The binder covered an exposed strand on a bacterial MOSC domain-containing protein, together with the loop leading into that strand and a neighboring helix that mixes acidic and greasy side chains.

Target: MHLDATALDAGLPEIRRSPADEGTVEMIVRRPDLGLRECLDVGELSTQTGLVGDSWDRRPSRRTEDGGPHPDMQLNLINARLSSLIAAGDEEQRALAGDQLHLDLDLSVENLPAGTRLALGTAVIEVTDQPHTGCAKFRQRFGADAHRFVTHGEGAELRLRGINAKVVQPGTVCVGDVVRKL

Starting design, a 69-residue minibinder: SRIVLEVPEPEGLARYAGIPDISRLTPEEYADLREIARRLSAGGPPLSRAEREALLARAREIAAEYRAR

A model of the two together, with the target as the first chain:
């Protein structure tokens, strides 16, 4: 079930070929409640709630003064080639990564510095400077080698664990839509 | 849409279906929800879209019975 370091490393060249400017929305996943993942064909993005129906708006954050949800962490984005690799082609396992948007796009800081805007469907999102943390569930689901792969070395440089974004223009996004750097 | 559970436990599925307090279920209702959760859990046998929808419909039926009392 879990890939070892050799198999993961063999996938790195393909991950590095991820598009820089125009990619594809490969998967939309919301988290309606603890322990649930819902794979959507169509998602609504709201400036108020992030991915509509996701539990982000109910998640406390220690980074906010009132303990409410962090406005710069509405959406977790993950590179689609990475999530496909660690799931070994199993879409249900892929959804367990927990990220709401799986994008076939280079998510490295060199390509998508904080403040970069992405158009997807009729919506626009903005990459934020909040780091993606909380890797314990990821390690449990995909194993120690996958966790190390996404947090160290080239995985850290490419931000393979994922990045945070917020919705700046509401709209609808569909699996298969182009994601484009603005 | 397609639901996937992290673990074969019924609590999250129950809340999703509209059952806020799983402790209020009859033993039969609980057993049914637990089996549905097991089948919807990642790592279980592959399910068609129709099979998935039928399992969710059954979970919603249990929730409707719960709310009726």
């Amino acid at each position: 079930m879990h890939l070892d370091a050799t198999a993961l490393d063999a996938g790195l060249p393909e991950i590095r070929r991820s598009p820089a400017d125009e990619g594809t929305v490969e998967m939309i996943v919301r988290r309606p409640d603890l322990g649930l993942r819902e794979c959507l064909d169509v998602g609504e993005l709201s400036t108020q709630t992030g991915l509509v129906g996701d539990s982000w708006d109910r998640r406390p954050s220690r980074r906010t003064e009132d303990g409410g949800p962090h406005p710069d962490m509405q959406l977790n984005l993950i590179n689609a080639r990475l999530s496909s690799l660690i799931a070994a082609g199993d879409e249900e396992q892929r959804a367990l990564a927990g990220d709401q948007l799986h994008l076939d796009l280079d998510l490295s800081v060199e390509n998508l510095p904080a403040g970069t805007r992405l158009a997807l469907g009729t919506a626009v999102i903005e990459v934020t400077d909040q780091p993606h943390t909380g890797c314990a569930k990821f390690r449990q689901r995909f194993g120690a080698d996958a966790h190390r792969f996404v947090t160290h070395g080239e995985g850290a440089e490419l931000r393979l664990r994922g990045i945070n974004a917020k919705v700046v223009q509401p709209g609808t996004v569909c699996v298969g839509d182009v994601v484009r750097k603005l | 849409s397609r639901i996937v559970l992290e673990v074969p436990e019924p609590e999250g599925l129950a809340r999703y279906a509209g059952i806020p307090d799983i402790s209020r279920l009859t033993p039969e209702e609980y057993a049914d929800l637990r089996e549905i959760a097991r089948r919807l859990s990642a790592g279980g046998p592959p399910l068609s879209r129709a099979e998935r929808e039928a399992l969710l419909a059954r979970a919603r039926e249990i929730a409707a019975e719960y709310r009726a009392r």

All structures and shifts in binding described here were computed from modeled interfaces, and none was measured.

At the start, the binder's first strand ran along the target's, with backbone hydrogen bonds from binder R2, V4 and E6 to target C39, R37 and G35, respectively. The binder's first helix lay over target P32, D33 and L36, while binder A42 and R52 reached the target helix at L96 and E92.

Introduced into the binder as the first step, V4R lowered predicted affinity. The valine had paired with target R37 and rested against E92. The variant could not be placed reliably, but a long cation may have been unwelcome beside R37. The starting design remained the working design.

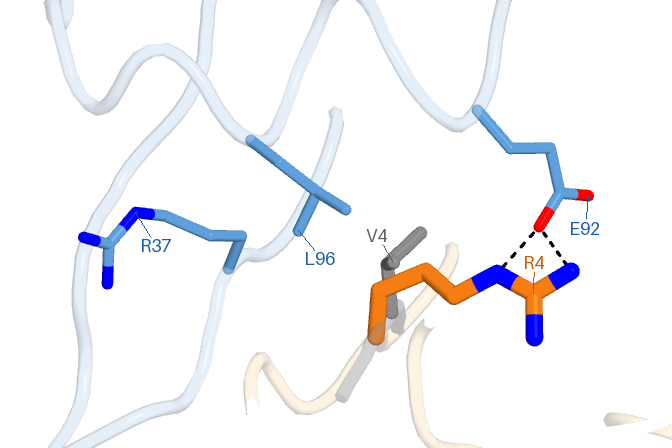
V4R near target R37, E92 and L96, with the old side chain in gray, the new one in orange and target residues in blue. Throughout, dashed lines are the polar contacts of just the one model drawn; a bond that most other predictions lack is treated as absent in the text.

The next change modeled was S1H, and it appeared to impair binding. The terminal serine had touched and hydrogen bonded to target E38. With no trustworthy pose for the histidine, the cause stayed uncertain, and serine was retained.

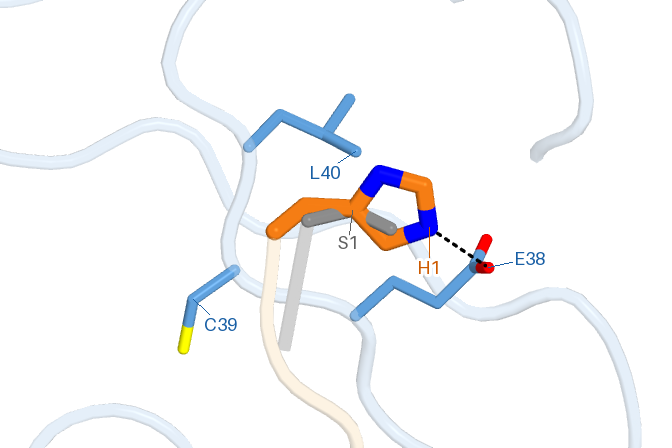
S1H near target E38, C39 and L40.

With R2W and A42G in place, predicted binding rose. The tryptophan kept the backbone bond to target C39 and also lay against E91 and E92, while the glycine gave up alanine's contact with target L96. The broad indole may have added useful buried surface, though neither change was tested alone. Both entered the working design.

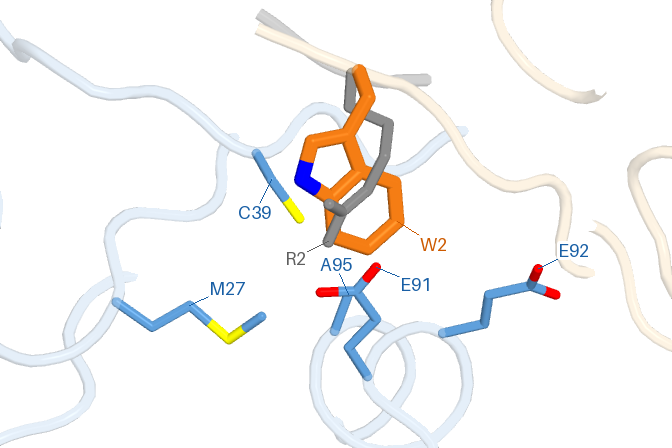
R2W amid target M27, C39, E91, E92 and A95.

The binder bearing E29Q and D32E was predicted to stick far less well than the working design. Both positions lay in the binder's second helix without steady target contact, and the variant had no dependable pose. The contacts did not explain the loss, and the pair was dropped.

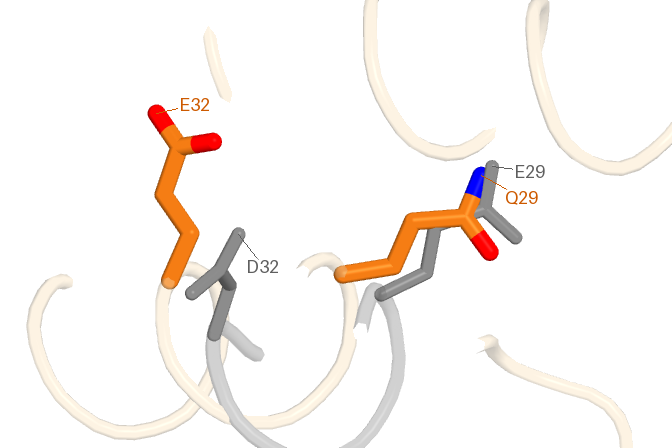
E29Q and D32E, with no target residue close enough to draw.

Next came E9D with G12A, and computed affinity improved. Binder loop position 9 had no lasting target contact in either form. At the start of the first helix, A12 grazed target D33 and L36, much as glycine had, and elsewhere binder W2 picked up target M27. Alanine may have steadied the helix, but the contacts offered little explanation. Both changes were kept.

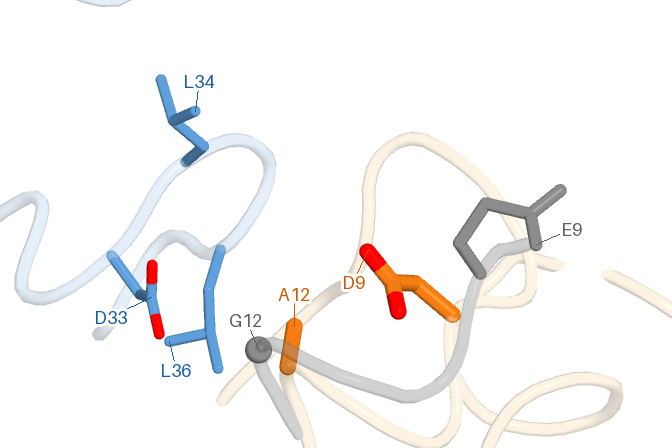
G12A and E9D, with target D33, L34 and L36.

G42P left the binder's predicted hold tighter than that of the working design. Where glycine had made no steady contact, proline leaned on target L96. Its ring probably suited that greasy patch and may also have stiffened the binder's loop. It was carried forward.

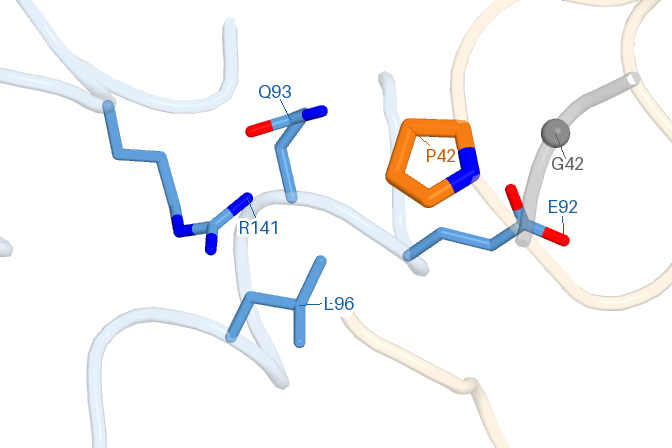
G42P near target E92, Q93, L96 and R141.

Introduced together, V4R and P8L sharply compromised predicted affinity. The binder shifted along the target strand, so that position 4 paired with target C39 instead of R37, and binder W2 lost its bond to C39. Binder L8 bonded to the backbone of target G35 and touched L96, where proline had made no steady contact. A slide of this kind would presumably bring binder E6 toward target E92, an unfavorable meeting of like charges. The working design stood.

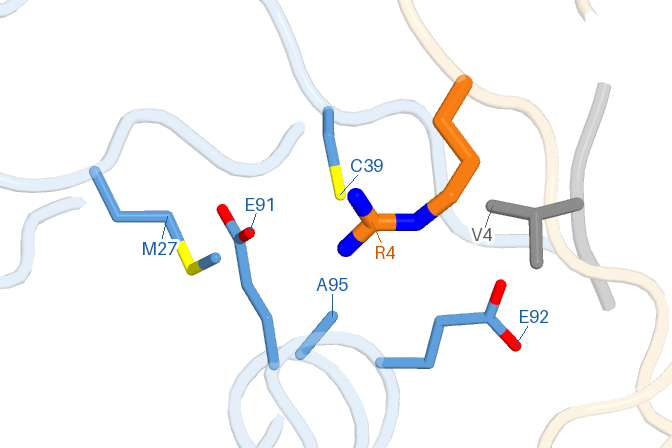
V4R with target M27, C39, E91, E92 and A95, the old binder laid onto the new pose.

The following step modeled S1Q with P8L, which appeared to weaken binding greatly. Binder S1 had by then been resting on target L40, while P8 had no steady partner. No credible pose emerged, so the loss could not be assigned to either change, and neither was kept.

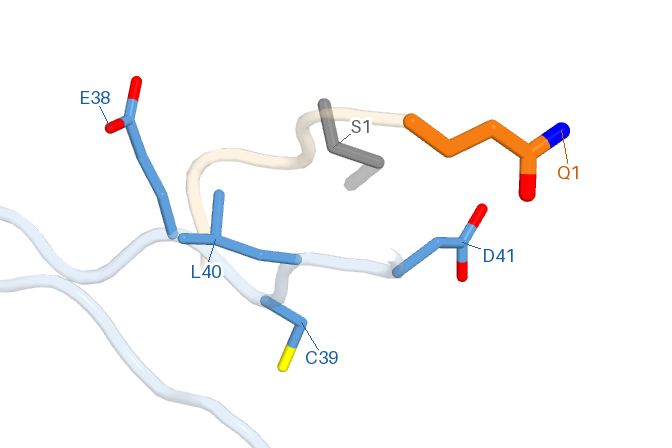
S1Q near target E38, C39, L40 and D41.

With V4R and E6I in place, modeled binding rose. The strand slid into a new register, with binder W2, R4 and I6 pairing with target D41, C39 and R37. R4 now formed salt bridges with target E91 and E92. Position 6 gave up its bond to target G35 and its salt bridges to K137 and R141, and as isoleucine it lay against R37 and E92, where V4 had been.

The likely reading was that the changes worked together: arginine found the acidic patch, while a branched hydrophobic residue refilled the site valine had left. That would fit the poorer showing of V4R whenever binder E6 remained, although E6I was never tested alone. This became the working design.

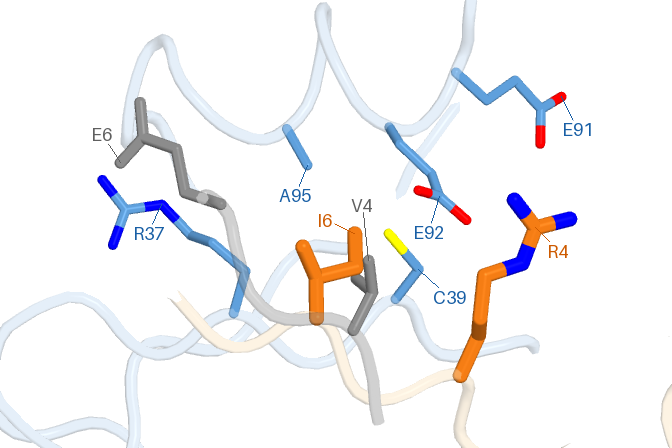
V4R and E6I with target R37, C39, E91, E92 and A95, the old binder laid onto the new pose.

The binder bearing Y16M was expected to stick much more weakly than the working design. From the first helix, the tyrosine had covered target L36 and hydrogen bonded to E38. The variant's pose was unresolved, but methionine has neither a flat ring nor a hydroxyl, and probably could not serve both roles. Tyrosine stayed.

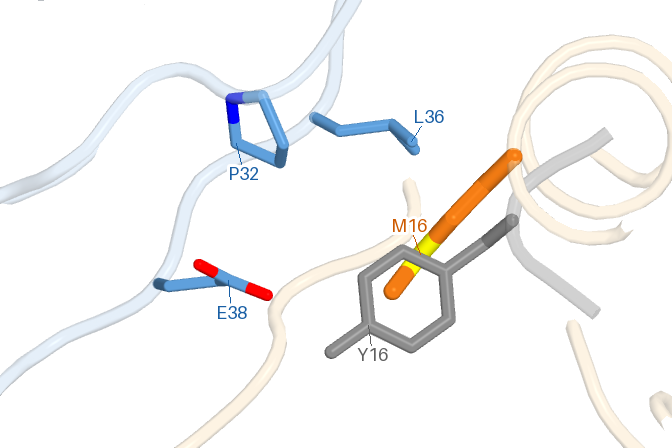
Y16M near target P32, L36 and E38.

Then came W2S with I3A, and predicted affinity worsened greatly. Binder W2 had held target D41 through backbone hydrogen bonds, and I3 had lain across target E38 and L40. The variant could not be positioned with confidence. Lost packing and weaker strand propensity were plausible causes, though the changes could not be separated. Both were discarded.

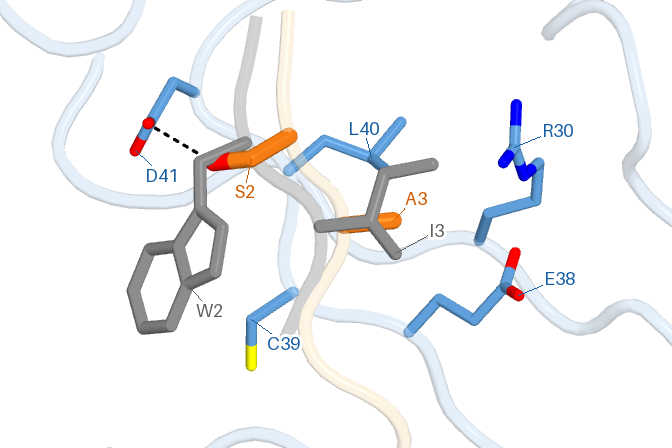
I3A and W2S near target R30, E38, C39, L40 and D41.

E29Q on its own left the predicted hold about as it was. Neither side chain at this binder position made steady contact with the target. This suggested that the earlier loss involved D32E or the combination, although the working design had changed since then. The change was not adopted.

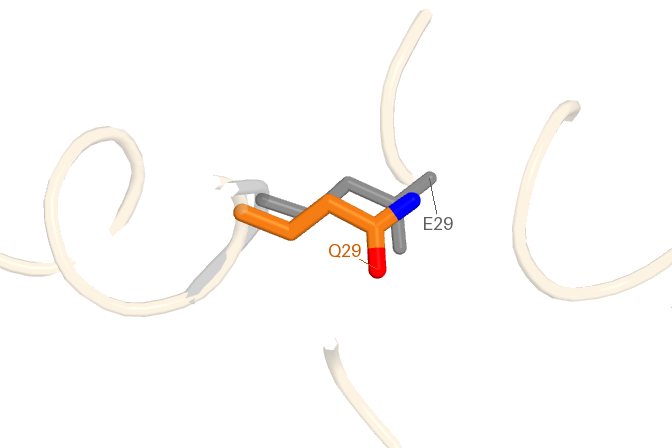
E29Q, with no target residue near enough to show.

Introduced into the binder, Y16S and R52T gave a far lower computed affinity. Serine was probably too short to replace tyrosine against target L36 and E38, and threonine could not reproduce the salt bridge from the binder's third helix to target E92. No reliable pose was found, and the earlier Y16M result left open whether R52T added to the harm. The working design was unchanged.

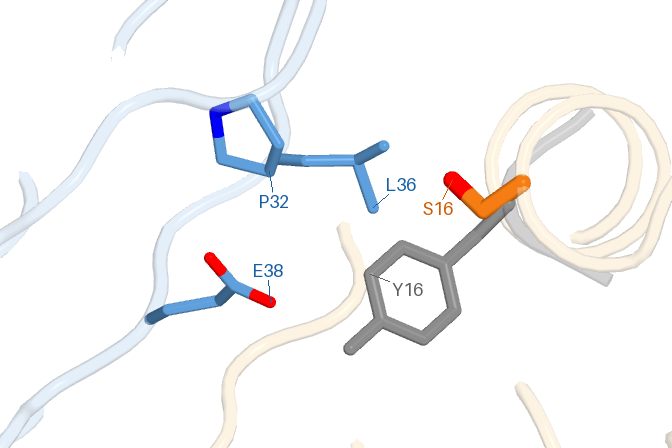
Y16S near target P32, L36 and E38, the variant laid onto the earlier design's pose.

P8L was then modeled alone, and it appeared to enhance binding. In the new register, proline had sat against target G35 and L36. Leucine made a backbone hydrogen bond to G35 and touched R37 and L96. Binder D9 also bonded to G35, and L5 settled on target L36, while binder R15 lost a bond to the backbone of target L34.

Leucine has the backbone NH that proline lacks, which probably let the strand pairing extend. Its earlier appearances had come with other changes and without I6, so the benefit seemed to depend on context. It joined the working design.

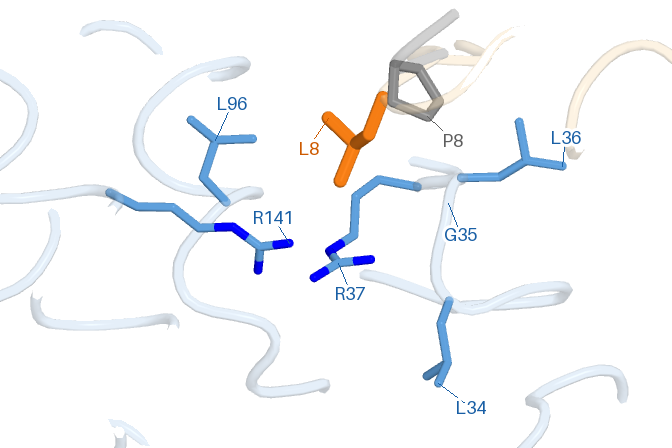
P8L amid target L34, G35, L36, R37, L96 and R141.

With A12I in place, predicted binding fell steeply. Alanine had fitted against target D33, G35 and L36. Isoleucine kept D33 and L36 but lost G35, and both the salt bridge from binder R15 to target D33 and the contact of binder P42 with target L96 disappeared. The branched side chain probably pushed the binder away from a tight spot. Alanine stayed.

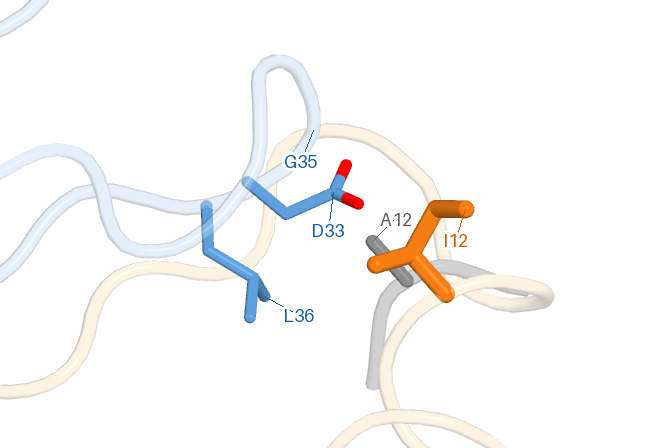
A12I against target D33, G35 and L36.

The best design overall was the one reached by adding P8L alone. It differed from the start by R2W, V4R, E6I, P8L, E9D, G12A and A42P, and was predicted to bind far better, with a confidently modeled interface.

Final design: SWIRLIVLDPEALARYAGIPDISRLTPEEYADLREIARRLSPGGPPLSRAEREALLARAREIAAEYRAR

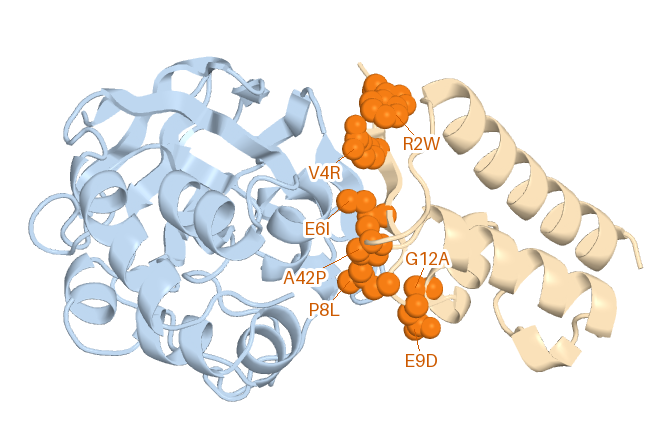
The final complex, with the target in pale blue, the binder in pale orange and side chains that differ from the start as orange spheres.

The predictions favored a binder strand paired along the target from D41 through C39 and R37 to G35, using binder positions 2, 4, 6, 8 and 9. On that strand, they favored arginine at 4 facing target E91 and E92, together with isoleucine at 6 and leucine at 8 over target R37 and the adjacent helix. Tryptophan at 2 and isoleucine at 3 were better kept than shrunk together. Beyond the strand, the preferred design had a small residue at 12 against the target loop, tyrosine at 16 spanning target L36 and E38, and proline at 42 on target L96. Binder R15 and R52 supplied salt bridges to target D33 and E92, though neither was tested alone.

The predictions disfavored arginine at 4 while glutamate remained at 6, bulk at 12, and loss of the tyrosine at 16. They also gave no support for enlarging the serine at 1, though this was tried only in the original register.